Client: The target is the small ribosomal subunit protein uS11 from Verrucomicrobiota incertae sedis, possibly just one domain of it. The binder is a 78-residue minibinder.

Target sequence: MVKGKRVERGFCYITLSFNNTIVSFTDLSGNVISWSSSGKCGFRGSKKCTSYAAQLVVKDASKKALSLGLKNVDIRISGPGSGRDSAIKSVYLEGINIISIRDVTGVPFGGCRPKKQRRV

Starting binder sequence: DEYRELQEMLDRLIDMAANGEEVPEEDLREAVRRYKRMMKKVAGRRDYRVILTAQIRALAENLNPKNREIFERLLRQQ

Backbone model:
């Protein structure tokens, strides 16, 4: 379906956790065009979500995205902060223009944040 | 905190699989059940759909071939 597709603008989803780094490039509809993870890059055990792992995962994921013509992304980043800066810098270093950055670590449903008493 | 608990479960299972540890089939079944339930809850929320799907793909990629086939079959089921 998406074979031969050119994608010049899309999203870059960076998911960081204690054990894994996952990077996904998508089109504007959220269809994944390329992805990589620390496990896919061969990181095991103690090499978790490090700055170096984040750099390598971004580089690996961006290869196919760049071949499809990706030029501009909106970054959506989730998870702990230490590898976040490294991942964002790596997107820039791959020659991809960053349009915006949004933290999407929060819960997905509308009533999930602590509510103030309605009768305040 | 169902979303966070699912993310933590998937993170743990991905790490197990990446380290060559056997992931019990029951854990795969539970992960799929929670994933499908959460995907219904986040319908229309692109960011969370993509994040969860990415974690599912990462798990599948790291599973041994037998467990990957089981996992992918579970994903196709209703």
């Amino acid at each position: 379906m998406v074979k031969g597709k050119r994608v010049e603008r899309g999203f870059c989803y960076i998911t960081l956790s204690f054990n894994n780094t996952i990077v996904s490039f998508t089109d504007l509809s959220g269809n994944v065009i390329s992805w990589s993870s620390s496990g896919k890059c061969g990181f095991r055990g103690s090499k978790k979500c490090t700055s170096y792992a984040a750099q390598l995962v971004v580089k690996d994921a961006s290869k196919k995205a760049l071949s499809l013509g990706l030029k501009n992304v909106d970054i959506r980043i989730s998870g702990p902060g230490s590898g976040r800066d490294s991942a964002i810098k790596s997107v820039y270093l791959e020659g991809i223009n960053i349009i915006s950055i949004r933290d999407v670590t929060g819960v997905p449903f509308g009533g999930c944040r602590p509510k103030k008493q309605r009768r305040v | 905190d169902e979303y966070r608990e699912l993310q933590e479960m998937l993170d743990r299972l991905i790490d197990m699989a990446a380290n060559g540890e056997e992931v019990p089939e029951e854990d795969l079944r539970e992960a799929v059940r929670r994933y499908k339930r959460m995907m219904k809850k986040v319908a229309g929320r692109r960011d969370y759909r993509v994040i969860l799907t990415a974690q599912i793909r990462a798990l599948a990629e790291n599973l041994n071939p037998k467990n990957r086939e089981i996992f992918e079959r579970l994903l196709r089921q209703q």

How does the starting design sit?

Consultant: Every structure and every change in binding discussed here is a computed estimate, not a laboratory result. In the model, the binder uses mainly helices 1 and 3. On helix 1, binder D11 hydrogen-bonds to target S17, N19 and N20, while I14 and D15 rest against the same loop. Helix 3 begins with R46 and D47 near target Y13 and R76, and Y48 against the target's G106–P108 loop. Farther along, binder V50, R57, A58 and E61 cover a strand surface that includes target Y13, I22 and W35. The target is rich in positive charge, with K40, R44, K48, R76 and K116 all near the site.

Client: Binder A18 is on helix 1, only grazing target G39 and R44. What does A18D do?

Consultant: Computed binding goes up, so this mutant becomes the reference. D18 forms a salt bridge with target K48, and its backbone hydrogen-bonds to target R44. Binder E61 also gains contact with target K40. The likely reason is charge: an acid suits this basic corner, where alanine offers nothing to pair with a lysine.

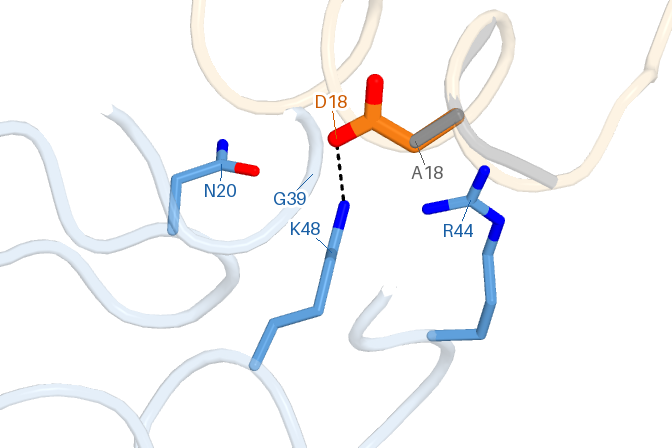
Close-up of A18D, with the old side chain in gray, the new one in orange and target residues N20, G39, R44 and K48 in blue. Dashes in these pictures mark polar contacts in a single prediction; the text follows the consensus of the predictions, so the two can differ.

Client: Next is N62Q, near the end of helix 3, where binder N62 lies at the edge of target G39, K40 and R44.

Consultant: The predicted effect is neutral, and the reference stays as it was. Q62 has the same light contact with the same three target residues. Both side chains are polar and uncharged, so the extra length probably changes little here.

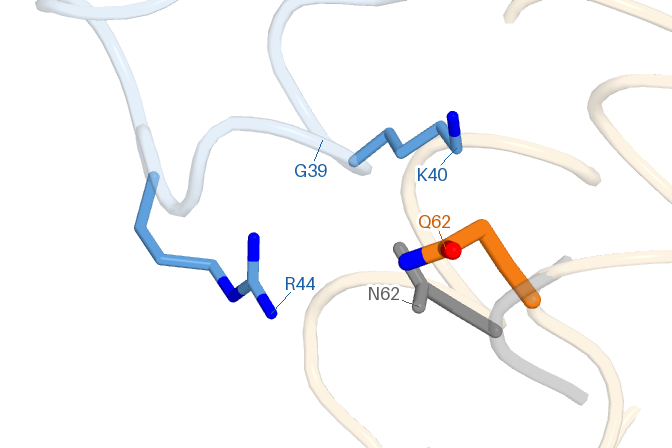
Close-up of N62Q beside target residues G39, K40 and R44.

Client: And N62Q together with Y48A? In the reference, binder Y48 at the start of helix 3 lies against target P108.

Consultant: This double mutant is predicted to bind about as well as the reference, which is kept. A48 loses the contact with target P108. Q62 now hydrogen-bonds to the backbone of target G39, and binder R46 gains contact with target S29, but E61 loses target K40. Those gains may offset the losses, though the pair cannot show how much each mutation contributes.

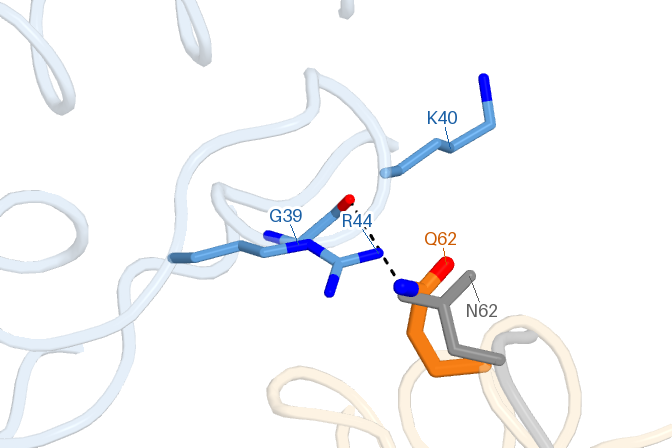
Close-up of N62Q from the double mutant, with target residues G39, K40 and R44.

Client: Binder A58 is in the middle of helix 3, against target I22. What about A58F?

Consultant: It is a far poorer predicted binder, and the reference is unchanged. F58 does reach more of the target, touching N20, I22 and S37. Elsewhere, however, the backbone hydrogen bonds from binder D11 to target N20 and from D18 to R44 disappear, as does R57's contact with V32. A plausible reading is that the ring is too bulky for this spot and disturbs its surroundings.

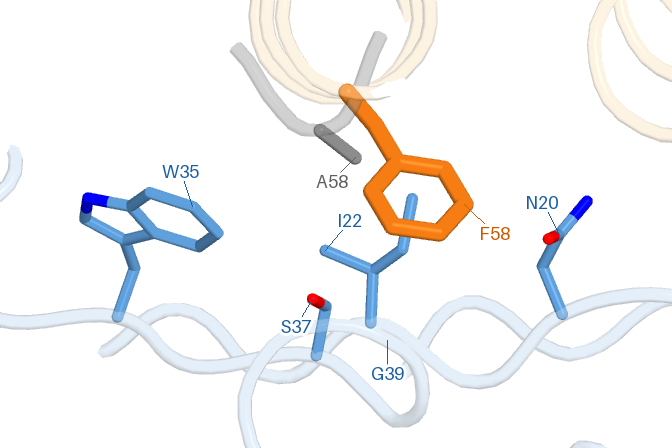
Close-up of A58F near target residues N20, I22, W35, S37 and G39.

Client: The next mutant combines D47Y and E61I, both on helix 3. Binder D47 has a salt bridge with target R76 and a hydrogen bond to Y13, while E61 touches W35 and K40.

Consultant: No clear change is predicted, so the reference carries on. Y47 still lies against target Y13, R76 and V104 but gives up the salt bridge and the hydrogen bond. I61 has no lasting contact. Binder Y48 picks up target F109 and R46 picks up S29, while R46 loses F11 and Y13. An aromatic ring may partly replace the acid's contacts, but the contacts don't fully explain such a level result.

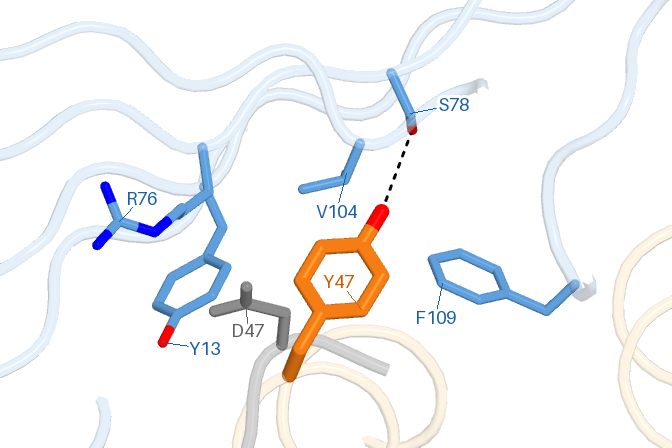
Close-up of D47Y with target residues Y13, R76, S78, V104 and F109.

Client: How does Y48Q with A58V fare? That changes the tyrosine at target P108 and the alanine at target I22.

Consultant: The pair is expected to reduce affinity, and the reference remains in place. Q48 only skims target V107, whereas V58 adds W35 and S37 to its I22 contact. Binder E61 loses target K40. The earlier Y48A mutant also gave up P108 without a clear cost, so that loss alone is a weak explanation. Which mutation is responsible stays open.

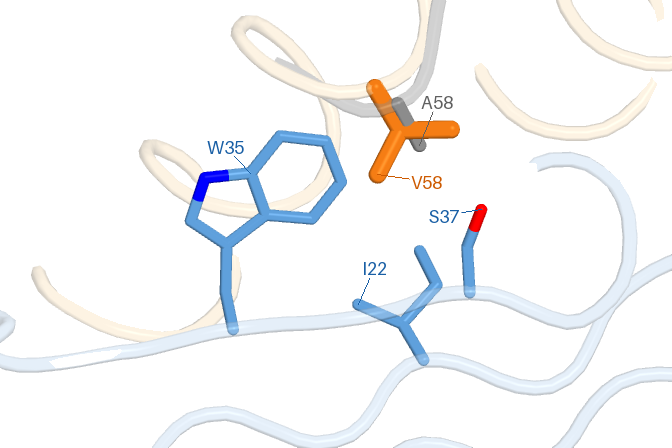
Close-up of A58V with target residues I22, W35 and S37.

Client: Now D1S with A54T. Binder D1 is in the leading loop near target V107, and A54 on helix 3 sits loosely by target I22 and S24.

Consultant: The predicted effect is positive, and both mutations enter the reference. T54 makes firm contact with target I22 and W35, and neighboring binder A58 now reaches W35 too. S1 has no steady contact. The added size at position 54 probably helps fill the space beside the strands, although D1S was not separated from it.

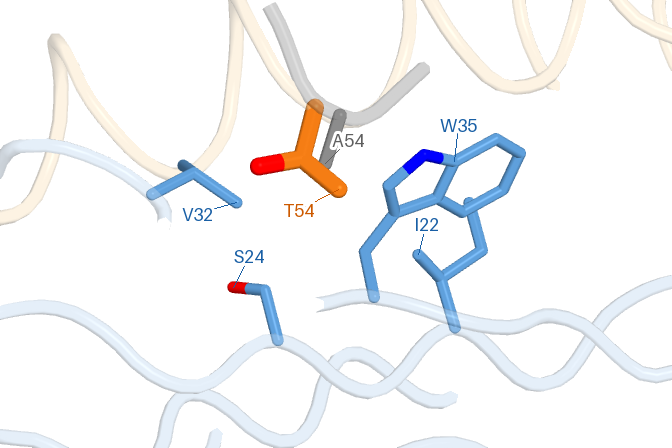
Close-up of A54T with target residues I22, S24, V32 and W35.

Client: What about a triple mutant on helix 3: R57I, A58V and N62Q? Binder R57 lies against target W35, A58 against I22 and W35, and N62 near G39 and K40.

Consultant: This one is a better predicted binder, and all three mutations are carried forward. I57 touches target V32 as well as W35, V58 keeps I22 and W35, and Q62 settles against K40. T54 gains a hydrogen bond to target S24. There are losses too: D11 leaves S17, D18 loses some contact with K48, and V50 leaves T26. Compact greasy side chains probably suit the V32, W35 and I22 surface, but the credit belongs to the set.

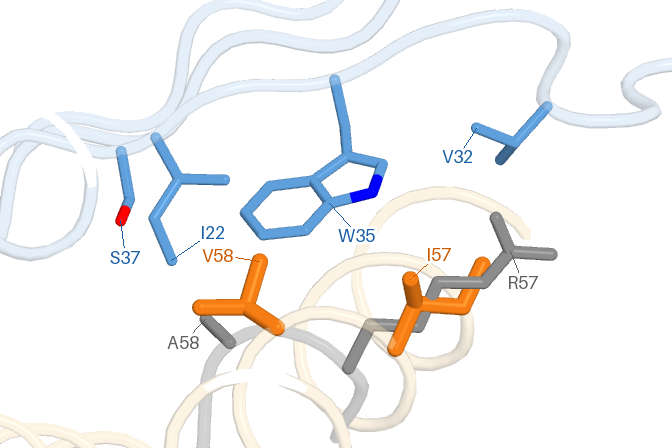
Close-up of A58V and R57I with target residues I22, V32, W35 and S37.

Client: Binder E61, one turn from Q62's end of the helix, rests on target W35. Does E61Y matter?

Consultant: Computed binding holds level, and the reference is kept. Y61 stays on target W35 and adds K40, while binder V58 gains S37. The ring offers aromatic contact but gives up a negative charge near a lysine, which may be why the exchange comes out even.

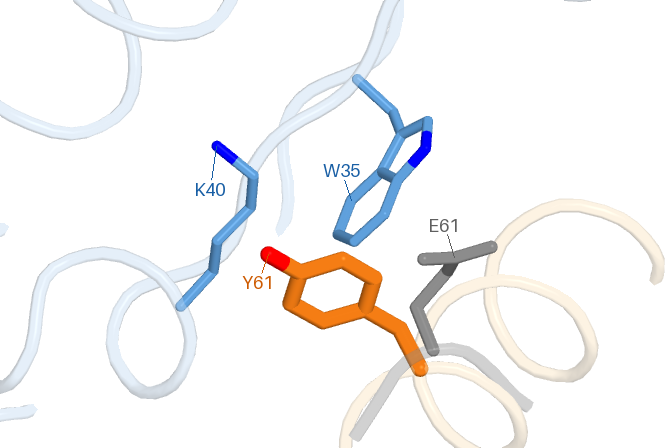
Close-up of E61Y with target residues W35 and K40.

Client: Next, Q7K and R12E on helix 1 with K41L on helix 2. Binder Q7 has no steady contact, R12 grazes target N19, and K41 grazes F109.

Consultant: Together they leave predicted affinity about where it was, so the reference does not move. K7 comes loosely near target T15 and S78, E12 still skims N19, and L41 has no lasting contact. Binder Y3 gains V107, and Y48 gains G106 and V107. These three positions are probably too peripheral for a change of charge to count for much.

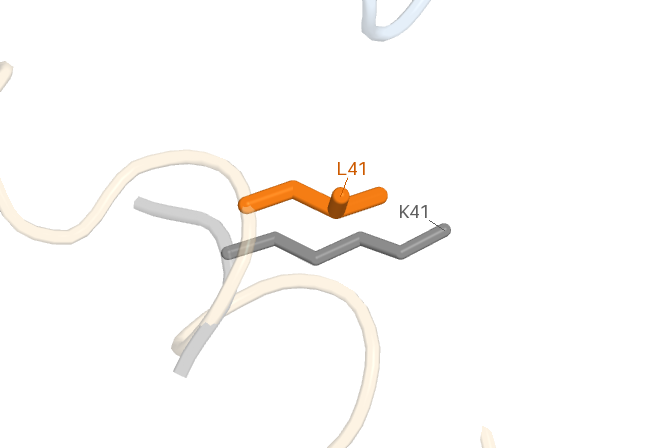
Close-up of K41L, where no target residue is close enough to be drawn.

Client: With Q62 now in the reference, resting on target K40, what happens with Q62Y?

Consultant: The mutant is expected to reduce affinity, and Q62 is retained. Y62 looks well connected: it hydrogen-bonds to target S37 and to the backbone of K40, and lies against G39. But binder D18 loses its contact with G39 and its backbone hydrogen bond to R44, forming a salt bridge with R44 instead. The larger ring may crowd this corner, so its own new bonds don't bring a net gain.

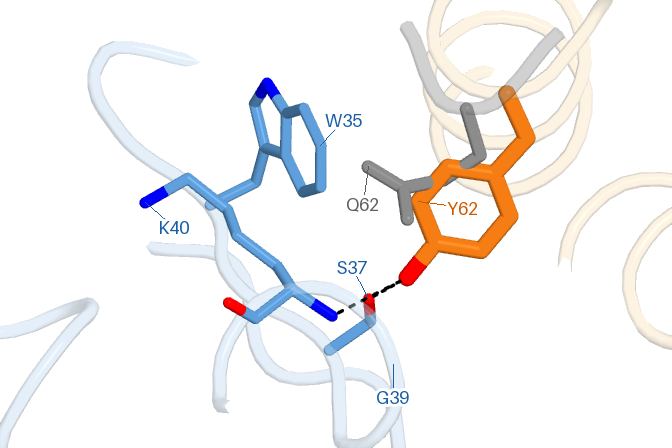
Close-up of Q62Y with target residues W35, S37, G39 and K40.

Client: Then R4Q and Q7V on helix 1, with Y48I on helix 3. Binder R4 is close to target K116, a like charge, and Y48 rests on P108.

Consultant: Predicted binding is essentially unchanged, and the reference stands. Q4 removes the like-charge pairing but makes no steady contact, and V7 makes none either. I48 keeps only a light touch on target P108, while binder V50 gains T26. Less repulsion at position 4 may balance the weaker contact at 48, but the mutations were not tested apart.

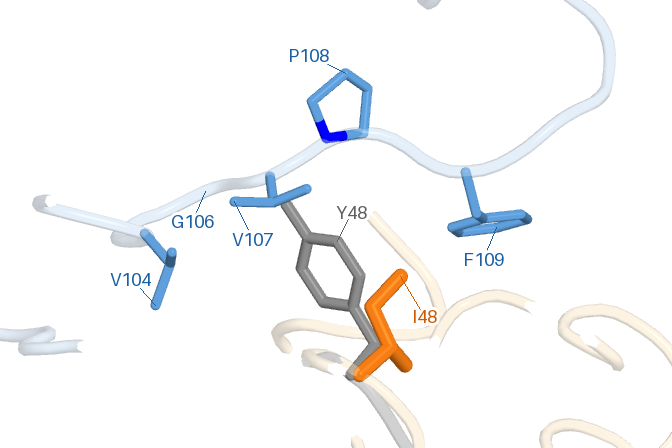
Close-up of Y48I with target residues V104, G106, V107, P108 and F109.

Client: How about D18Y with V58I? Binder D18 pairs with target K48, and V58 covers I22 and W35.

Consultant: Computed binding goes down sharply, so neither mutation is adopted. Y18 hydrogen-bonds to target S37 and keeps its backbone bond to R44, but the salt bridge with K48 is gone. I58 adds S37, while binder I14 loses N20. Losing the acid beside a lysine is a likely part of the cost; the share due to I58 is unknown.

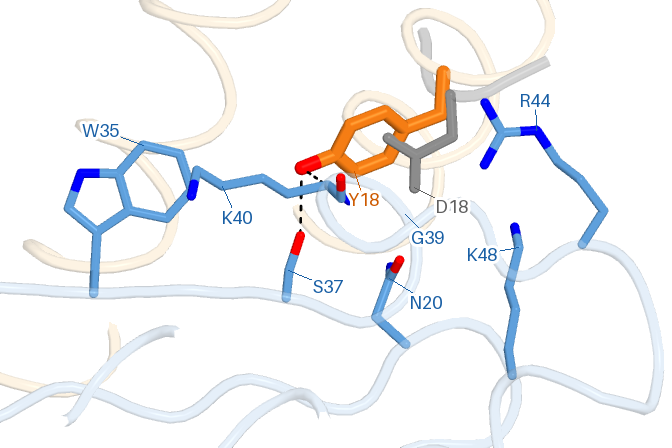
Close-up of D18Y with target residues N20, W35, S37, G39, K40, R44 and K48.

Client: Binder I51 on helix 3 sits against target Y13. What does I51K do?

Consultant: It makes no real difference to predicted affinity, and the reference keeps I51. K51 leaves target Y13 but hydrogen-bonds to the backbone of V104. Binder Y48 gains a hydrogen bond to the backbone of V107, while D11 loses its contact with N19. A new polar contact probably makes up for the lost greasy one.

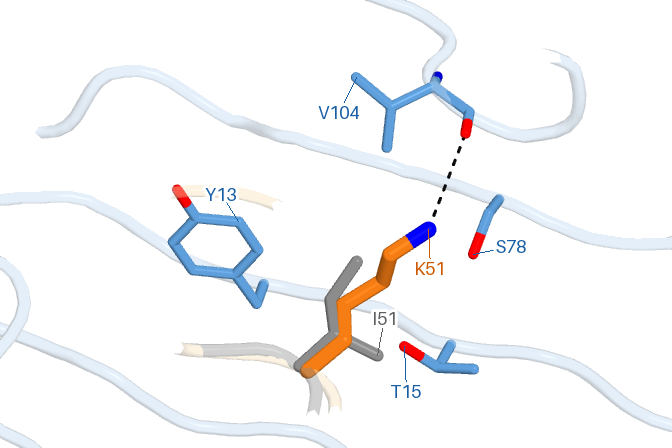
Close-up of I51K with target residues Y13, T15, S78 and V104.

Client: And R4E with D18A, both on helix 1? One puts an acid near target K116, and the other removes the acid at K48.

Consultant: The pair is a poorer predicted binder, and the reference is untouched. E4 only grazes target V107. A18 loses the salt bridge with K48 and the backbone hydrogen bond to R44. The missing charge pair at position 18 is the likelier cause, since A18D on its own was favorable, but R4E is not cleared of blame.

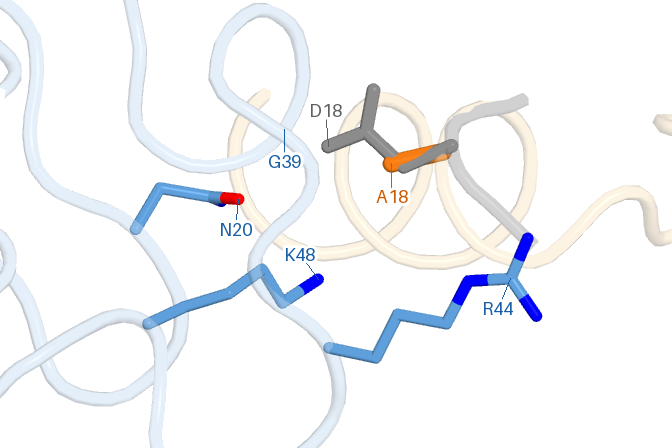
Close-up of D18A with target residues N20, G39, R44 and K48.

Client: Binder R46 opens helix 3, touching target F11 and G30 with like-charged R76 nearby. Is R46Q any different?

Consultant: Hardly: the predicted change is negligible, and R46 remains in the reference. Q46 gives up target F11, keeps G30 and hydrogen-bonds to Y13. Removing a positive charge near R76 may compensate for the smaller contact area.

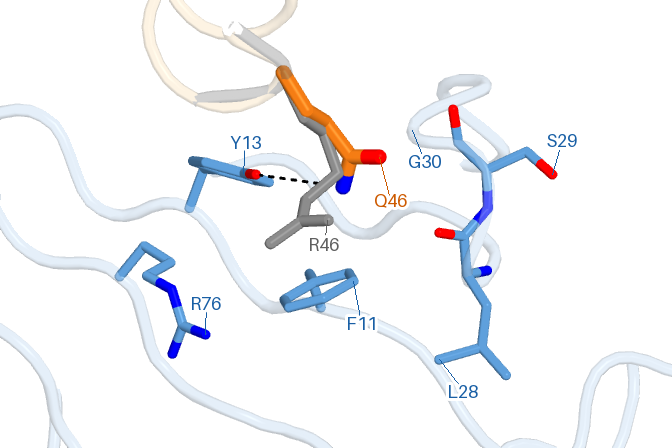
Close-up of R46Q with target residues F11, Y13, L28, S29, G30 and R76.

Client: What about R12H on helix 1 with V50F on helix 3, where binder V50 touches target Y13 and G30?

Consultant: The predicted effect is negative, and the reference holds. H12 still only skims target N19. F50 adds S29 to Y13 and G30, but nearby binder R46 loses G30 and R49 loses its hydrogen bond to the backbone of S29. The larger ring probably displaces these neighbors, though R12H came along with it.

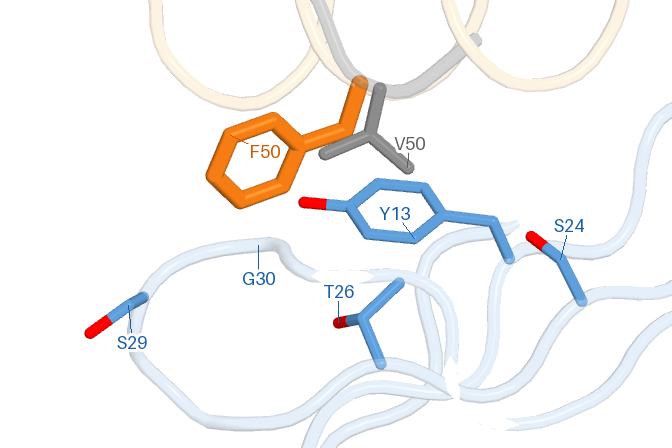
Close-up of V50F with target residues Y13, S24, T26, S29 and G30.

Client: Now D15A on helix 1 with V58T on helix 3. Binder D15 touches target N19 and pairs with K48, and V58 covers I22 and W35.

Consultant: This mutant is expected to reduce affinity, so the reference stays. A15 still meets target N19 but cannot form the salt bridge with K48, and binder D18 loses G39. T58 keeps both of V58's target contacts, and V50 gains T26. The lost charge pair is a reasonable suspect, as is a more polar side chain on a greasy patch; the pair doesn't separate them.

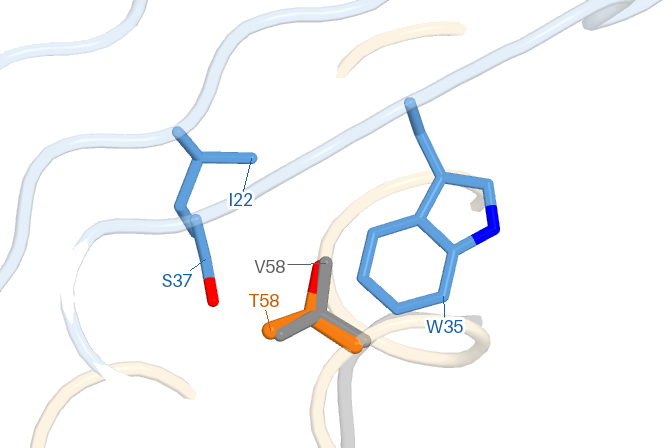
Close-up of V58T with target residues I22, W35 and S37.

Client: Which design is the overall best, and how does it compare with the start?

Consultant: It is the reference reached with the R57I, A58V and N62Q mutant, which also carries A18D, D1S and A54T. It is a far better predicted binder than the starting design, and its modeled interface is confident.

Final binder sequence: SEYRELQEMLDRLIDMADNGEEVPEEDLREAVRRYKRMMKKVAGRRDYRVILTTQIIVLAEQLNPKNREIFERLLRQQ

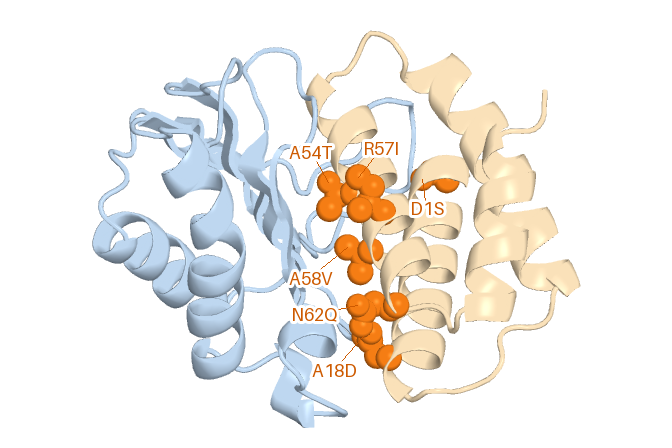
The whole final complex, with the target in pale blue, the binder in pale orange and the side chains that differ from the start as orange spheres.

Client: So what does this target want from a binder?

Consultant: On helix 1, the predictions favor an acid facing target K48. D18 has the clearest support, because A18D helped alone and both mutants that removed the acid did worse, though each carried a second mutation. D15 pairs with the same lysine, with less certain evidence. D11 and I14 hold the target's N19–N20 loop in the model, but neither was varied.

On helix 3, the predictions favor compact side chains against target I22, S24, V32 and W35: threonine at 54, isoleucine at 57 and valine at 58. They arrived in combinations, so their separate shares are unknown. At 62, a modest polar side chain serves; asparagine and glutamine score alike when swapped alone.

What to avoid is mainly bulk in tight places. F58 and Y62 each did worse alone, even while gaining contacts, and F50 is suspect. So a new contact is worth little if it costs its neighbors theirs.

Other positions look forgiving. R46Q, I51K and E61Y each changed little alone, and the mutants containing D47Y, Y48A or Y48I also held level, while the one with Y48Q did worse for unresolved reasons. Predictions give little reason to spend effort there before securing the acid at 18 and the compact patch on helix 3.